Q: A phenylalanine sits at the very tip of the target chain, on a loop beside an otherwise mostly helical site. The target is an ENTH domain-containing protein, and the starting design is a 69-residue minibinder.

Target sequence: MSTFIRRYAKYINEKAISYRTVAFDFCKVKRGKEDGTLRTMATDQLLKTLPVLQAQLDALLDFDCTANELTNGVINSAFMLLFRDLIRLFACYNDGIINLLEKYFEMNKKQITRVF

Starting binder: MRRLSRESRRKLEELFDLADEFRDRGGTKSAFVPIAQSAFDANEPNGPPRSIVELFDAIMEAIRAYLAR

Here is the predicted structure of the unmutated complex.
């Protein structure tokens, strides 16, 4: 099985695992200070959610696609979908990290670091 | 159970240490948070970072640049 197909399948599986674990799709959440899912998430849930999001993001970052592979119409379409997901996952992760840093200013290190 | 990688935890600890320094020098949450946010926004035209480590490094670079002024 080609490396592309193998990595695509791994990513889709991680996305499914993430959804089963947190009950929402990281690629479809609202973002932003006022109502962003990860930006406004409570500390306990945030500390459990960030590792899950990172695992999904890592599976996507392992994805590597050559210019030759991108000439295939099916592979190109799949790559465009993955790139869209990558943008959305990083944005979601950014919101989560900003929320964590904000909470760090309000809490001591033991409350934040003991979960990691 | 999902855990952050050792590298990600190390980078996060470095970022917390930098936040402590920012606070020790009189910095507030209301100054710190927008600086960290701007590091994410500055990467938008160039596409997403290629790794989580690059993301943490970008945030720390922005904070350090602020402290150097």
């Amino acid at each position: 099985m080609s490396t592309f197909i193998r990595r695509y399948a791994k990513y889709i599986n991680e996305k499914a695992i993430s959804y089963r674990t947190v009950a929402f799709d990281f690629c479809k959440v609202k973002r932003g200070k006022e109502d962003g899912t990860l930006r406004t998430m409570a500390t306990d849930q945030l500390l459990k959610t960030l590792p899950v999001l990172q695992a999904q993001l890592d599976a996507l970052l392992d994805f590597d696609c050559t210019a030759n592979e991108l000439t295939n119409g099916v592979i190109n379409s799949a790559f465009m979908l993955l790139f869209r997901d990558l943008i959305r996952l990083f944005a979601c992760y950014n919101d989560g990290i900003i929320n964590l840093l904000e909470k760090y200013f309000e809490m001591n290190k033991k409350q934040i670091t003991r979960v990691f | 159970m999902r855990r952050l990688s050792r590298e990600s935890r190390r980078k996060l600890e470095e970022l917390f240490d930098l936040a402590d320094e920012f606070r020790d020098r009189g910095g507030t949450k209301s100054a710190f948070v927008p600086i960290a946010q701007s590091a994410f926004d500055a990467n938008e035209p160039n596409g997403p970072p290629r790794s989580i480590v690059e993301l943490f490094d970008a945030i720390m670079e922005a904070i350090r640049a602020y402290l150097a002024r």

How do the two meet?

A: That phenylalanine, the target's F116, lies against the binder's opening loop and first helix. Binder helices 1 and 2 cover the target's L101, Y104 and F105, while a later loop and helix 3 reach its F90 and Y93. All structures and binding effects here come from computation, not measurement.

Q: What happens with L12N and F32Y in the binder?

A: Predicted binding is greatly reduced. Binder L12 lies against target L100 and F116, and binder F32 against target L101 and F105. Both changes add polarity at greasy contacts, a plausible cost, but the variant cannot be placed reliably, so its contacts are unknown.

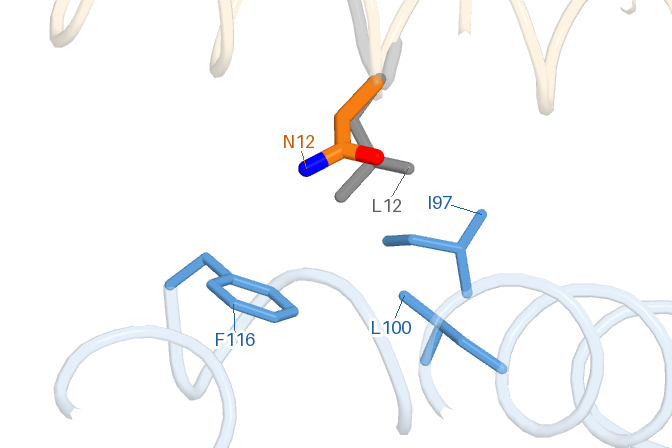
L12N, overlaid on the earlier pose, with the old side chain in gray, the new one in orange and target I97, L100 and F116 in blue. Only one of the repeated predictions is pictured each time, with dashes for its possible hydrogen bonds; the text follows the consensus of the predictions, so the two can differ.

Q: What about R23Y with K29R?

A: The pair is predicted to diminish binding sharply. Both original residues touch target F105, and binder K29 also meets target E102 and forms a salt bridge with E106. Arginine keeps that charge, but without a trustworthy pose, the cause stays open.

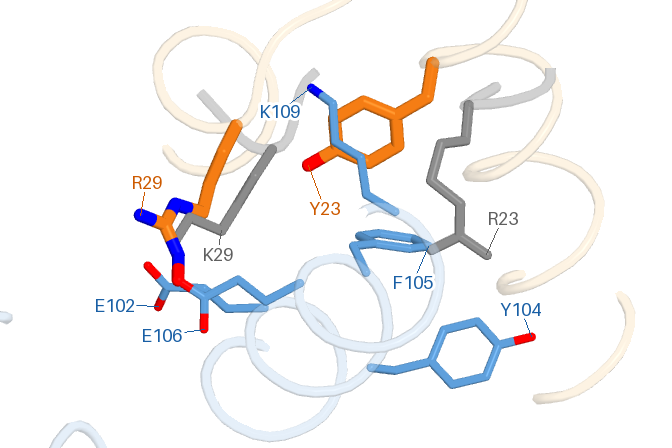
K29R and R23Y near target E102, Y104, F105 and E106.

Q: And S5Y with P49N?

A: This step is predicted to be very harmful, and leaves the pose uncertain. Both positions lie in binder loops, where S5 grazes target Q54 and P49 rests on target F90. Losing proline may loosen its loop, or tyrosine may be too bulky.

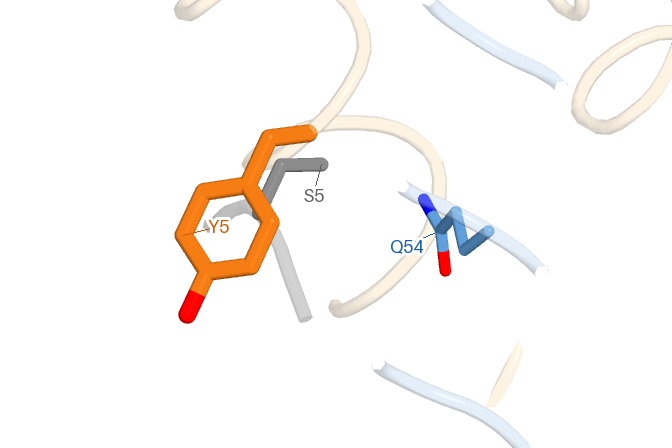
S5Y beside target Q54, with the variant overlaid on the earlier pose.

Q: How do R2D, A19I and F32W fare together?

A: Predicted binding is reduced. Binder I19 adds a contact with target F105, and W32 one with target E102. However, binder D2 gives up arginine's salt bridge to target E14 and its packing against P51 and A55, while binder L4, R9 and L12 leave target F116. Those losses may outweigh the gains.

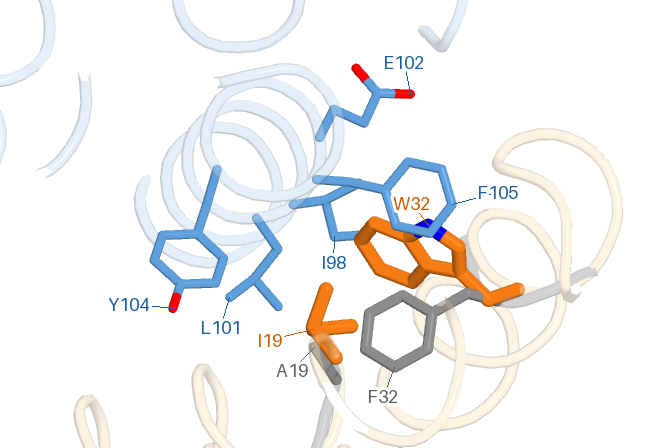
F32W and A19I against target L101, E102, Y104 and F105.

Q: What comes of R3W and K29H?

A: They are predicted to diminish binding greatly, with no dependable pose. Binder R3 only brushes target P51. Histidine is shorter than lysine and mostly neutral, so it probably cannot keep the salt bridge to target E106, though the tryptophan may also contribute.

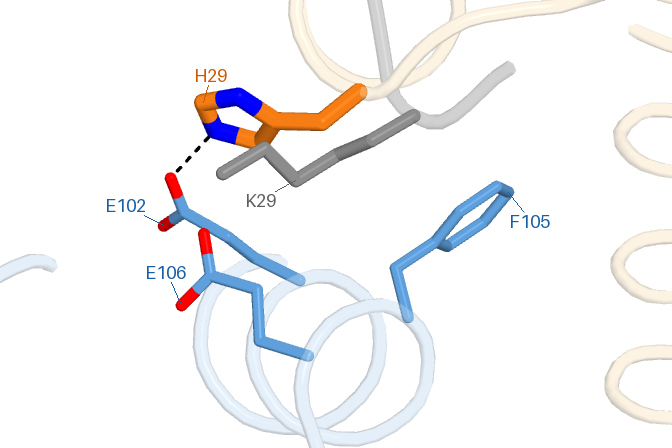
K29H near target E102, F105 and E106.

Q: And R9W with K29Y?

A: Predicted binding is again much reduced, and the new contacts cannot be read. Binder R9, in helix 1, normally leans on target F116, and tyrosine at 29 offers target E106 no charge. Every K29 replacement so far fares badly, but each comes with another change.

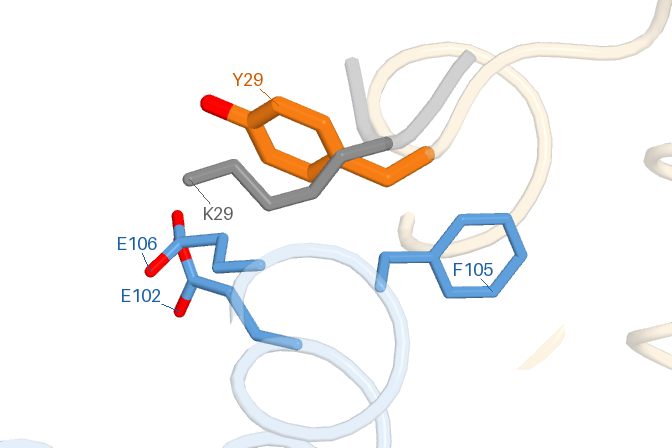
K29Y alongside target E102, F105 and E106.

Q: What do L4Q, R9P and R50F do?

A: Together they are predicted to be harmful. Binder position 4 loses target P51, Q54 and F116, position 9 also loses F116, and the unchanged binder R2 lets go too. F50, like the arginine before it, only skims target L61. A polar loop residue and a proline within helix 1 may dislodge the binder's front end.

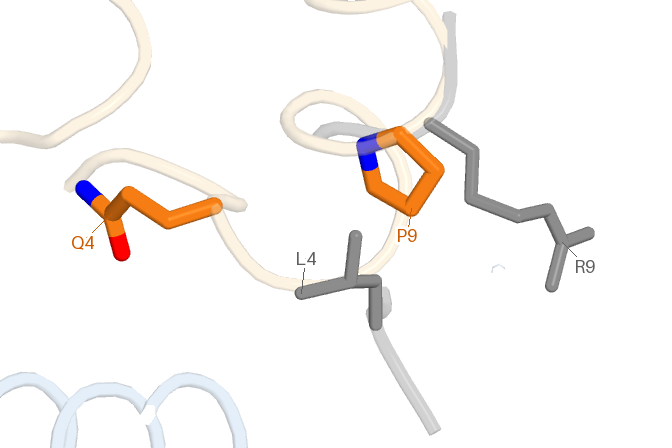
L4Q and R9P, with the old binder overlaid on the new pose and no target residue near enough to draw.

Q: How about F40I with F56L?

A: This step is predicted to boost binding, and the variant replaces the start as the best design so far. In binder helix 2, I40 keeps the contact with target N94 and adds I98. In helix 3, L56 loses steady contact with target Y93 and I97. The branched isoleucine may fit its site better, though neither change is tested alone.

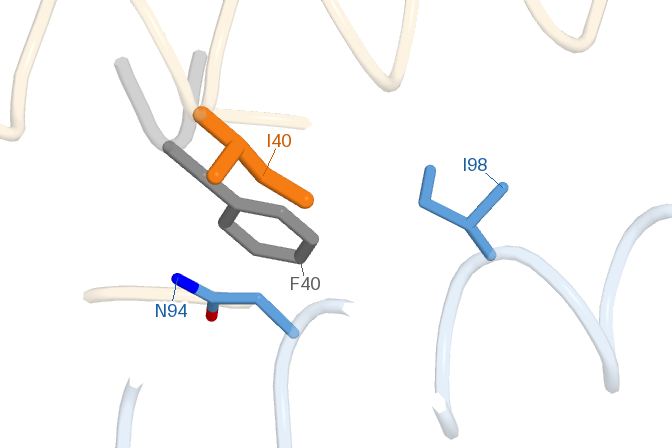
F40I beside target N94 and I98.

Q: From there, what about R3K, I52L and L55H?

A: Predicted binding is reduced. In the best design so far, binder R3 lies on target F116 and hydrogen-bonds to its backbone, and K3 does neither. Binder L52 keeps the same partners, while H55 trades packing against target Y93 for a hydrogen bond to N94. That bond apparently fails to repay the losses.

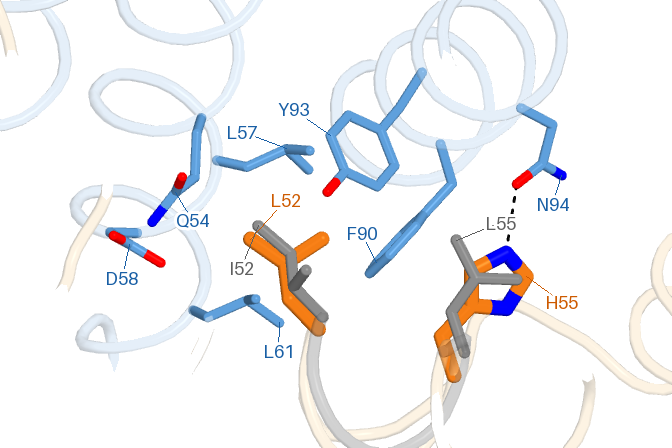
I52L and L55H among target Q54, L57, F90, Y93 and N94.

Q: What follows from M1S and I52P?

A: Predicted binding is improved, and both changes carry forward. Binder S1 loses methionine's contact with target V115, and P52 keeps target Y93 while dropping Q54, L57 and F90. These contacts do not explain the gain. Proline might help set the start of helix 3, but that is conjecture.

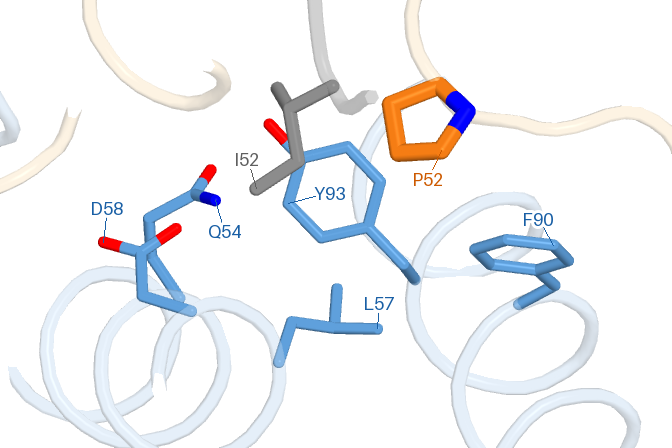
I52P near target Q54, L57, F90 and Y93.

Q: And E13K with L56F, which restores that phenylalanine?

A: Predicted binding is essentially unchanged, so neither is kept. Binder position 13 touches target F116 with either charge. Binder L56 now reaches target I97, and F56 adds Y93, but the salt bridge from binder D17 to target K109 disappears. Gains and losses may cancel.

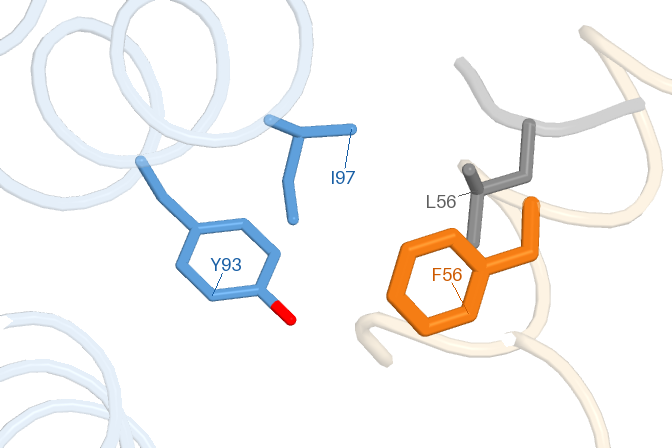
L56F beside target Y93 and I97.

Q: What is the effect of S5R and V33I?

A: The pair is predicted to diminish binding. Binder I33 adds target L101 to valine's contact with E102, while position 5 swaps a faint contact with target Q54 for one with D58. Nothing in these contacts clearly accounts for the decline.

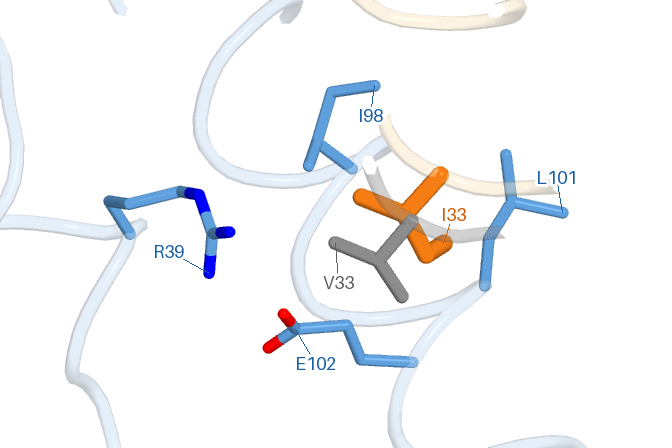
V33I near target I98, L101 and E102.

Q: How do R2L, A19M and L55K turn out?

A: They are predicted to be very harmful. Binder position 2 has no stable partner before or after in this comparison, and K55 still meets target N94. Binder M19 spreads from target Y104 onto L101 and F105, but binder D17 loses its salt bridge and D20 its packing against target Y104. Methionine may crowd helix 1, though its share is uncertain.

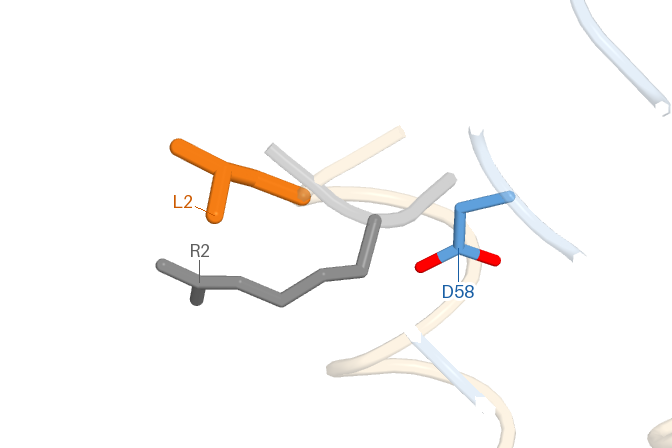
R2L with target D58 nearby.

Q: What about F32N and P52Q?

A: Predicted binding is steeply reduced, and no reliable pose emerges. Binder F32 covers target L101 and F105, and P52 touches target Y93. Polar amides are probably poor substitutes for those nonpolar rings.

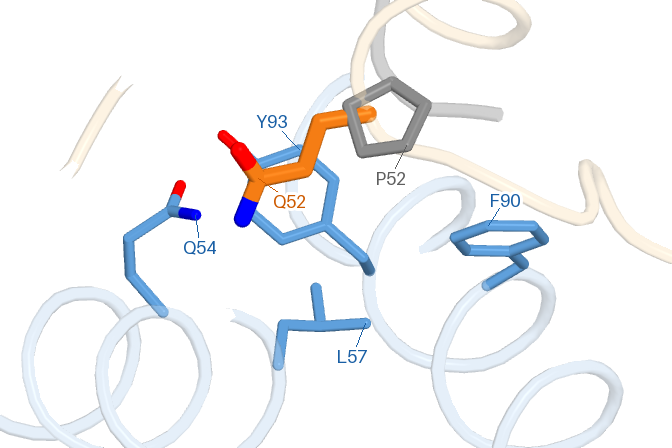
P52Q, overlaid on the earlier pose, near target Q54, L57, F90 and Y93.

Q: And L12V with R50E?

A: This step is predicted to be harmful. Binder V12 still reaches target F116, and E50 grazes target L61 where arginine has no lasting contact. Valine may fill the space less well, or the charge reversal may matter, but the contacts do not settle it.

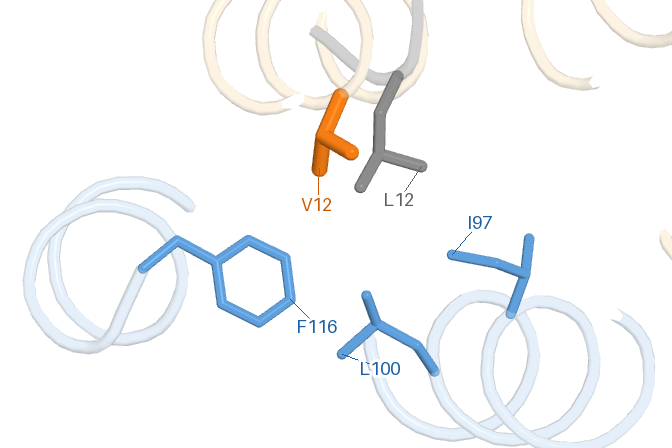
L12V near target I97, L100 and F116.

Q: What happens with V33I, P45A and Y66R?

A: The three are predicted to boost binding, and all join the best design so far. Binder I33 again adds target L101, while positions 45 and 66 stay off the target. Binder E44 gains a hydrogen bond to target N94, perhaps because removing the neighboring proline relaxes helix 2. Since V33I with S5R goes the other way, the accompanying changes seem to matter.

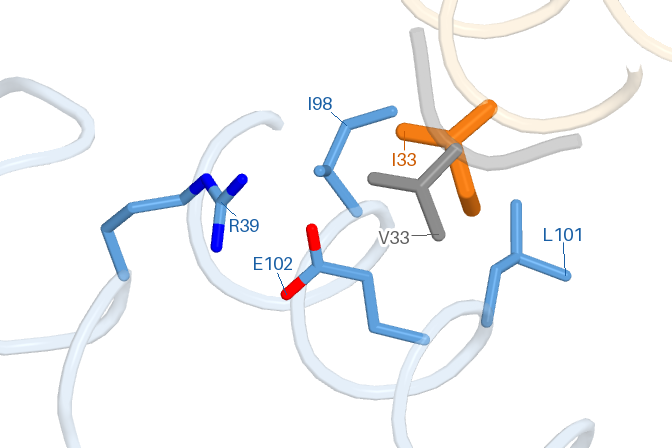
V33I with target I98, L101 and E102 around it.

Q: On that design, what do R2V and F32W do?

A: Predicted binding is greatly reduced. Here binder R2 forms its salt bridge with target E14. Valine keeps target P51 and V52 but loses that bridge and A55. Binder W32 retains its packing and hydrogen-bonds to the backbone of target L101. The lost charge is a plausible cause, but both steps with F32W also replace R2, so the two cannot be separated.

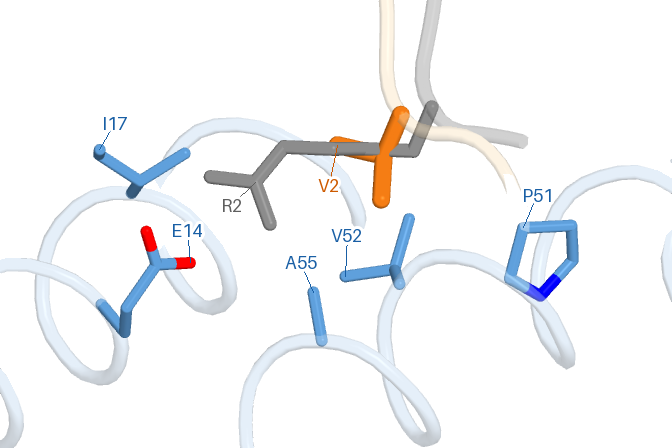
R2V among target E14, P51, V52 and A55.

Q: How about L4E and F16N?

A: These changes are predicted to diminish binding severely. Binder L4 nestles against target P51, Q54 and F116, whereas E4 sits near target D58 and D62, which probably repel it. Binder N16 keeps target Y104 and I112 but loses the aromatic ring's reach to L100 and K109. Binder R2 also loses its salt bridge.

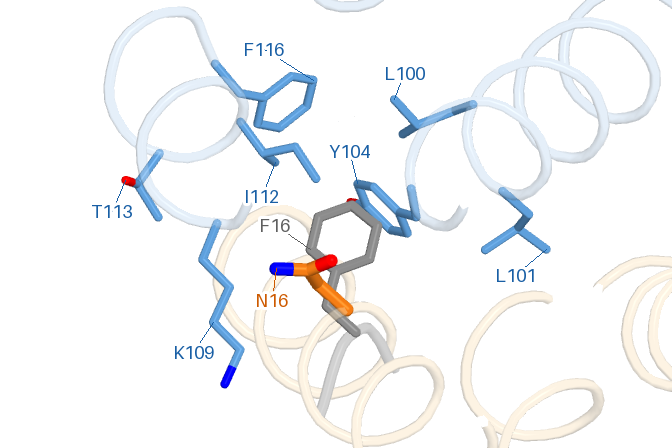
F16N facing target L100, Y104, K109 and I112.

Q: And E44A with R50Y?

A: Predicted binding is reduced, so neither stays. Alanine removes binder E44's salt bridge to target R31 and its hydrogen bond to target N94. Binder Y50 reaches target F90, but binder P49 loses that same contact, so the exchange probably does little to offset the missing polar bonds.

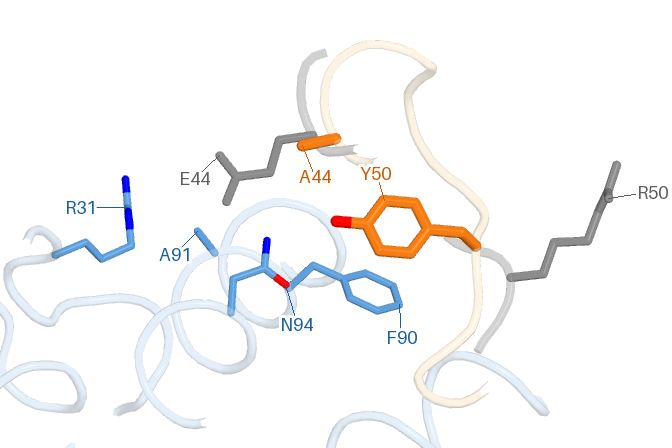
E44A and R50Y near target R31, F90 and N94.

Q: Which design is best overall?

A: It carries M1S, V33I, F40I, P45A, I52P, F56L and Y66R. Its predicted binding is greatly improved over the start, and its interface is modelled with confidence.

Final binder: SRRLSRESRRKLEELFDLADEFRDRGGTKSAFIPIAQSAIDANEANGPPRSPVELLDAIMEAIRARLAR

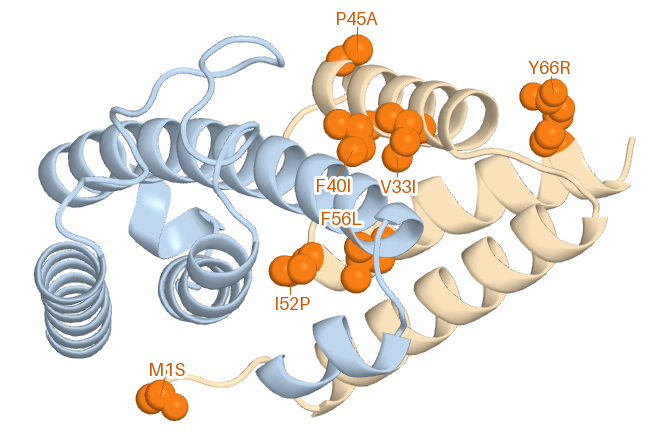
The whole final complex, with the target in pale blue, the binder in pale orange and side chains that differ from the start as orange spheres.

Q: What does this target want from a binder?

A: The predictions favor a nonpolar core, although the changes always come in groups, so each position's role is inferred. Binder L4 and L12 supply leucines for target F116, while binder F16 and F32 lay aromatic rings across target L100, L101, Y104 and F105, with a small alanine at binder position 19. Isoleucines at binder 33 and 40 meet target L101 and I98, and prolines at binder 48, 49 and 52 gather around target F90.

Around that core, they favor matched charges: binder R2 with target E14, binder D17 and D20 with target K109, binder K29 with target E106, and binder E44 with target R31.

They disfavor polar replacements in the core, an acid near target D58 and D62, a proline within helix 1, and extra bulk that comes at the price of a salt bridge.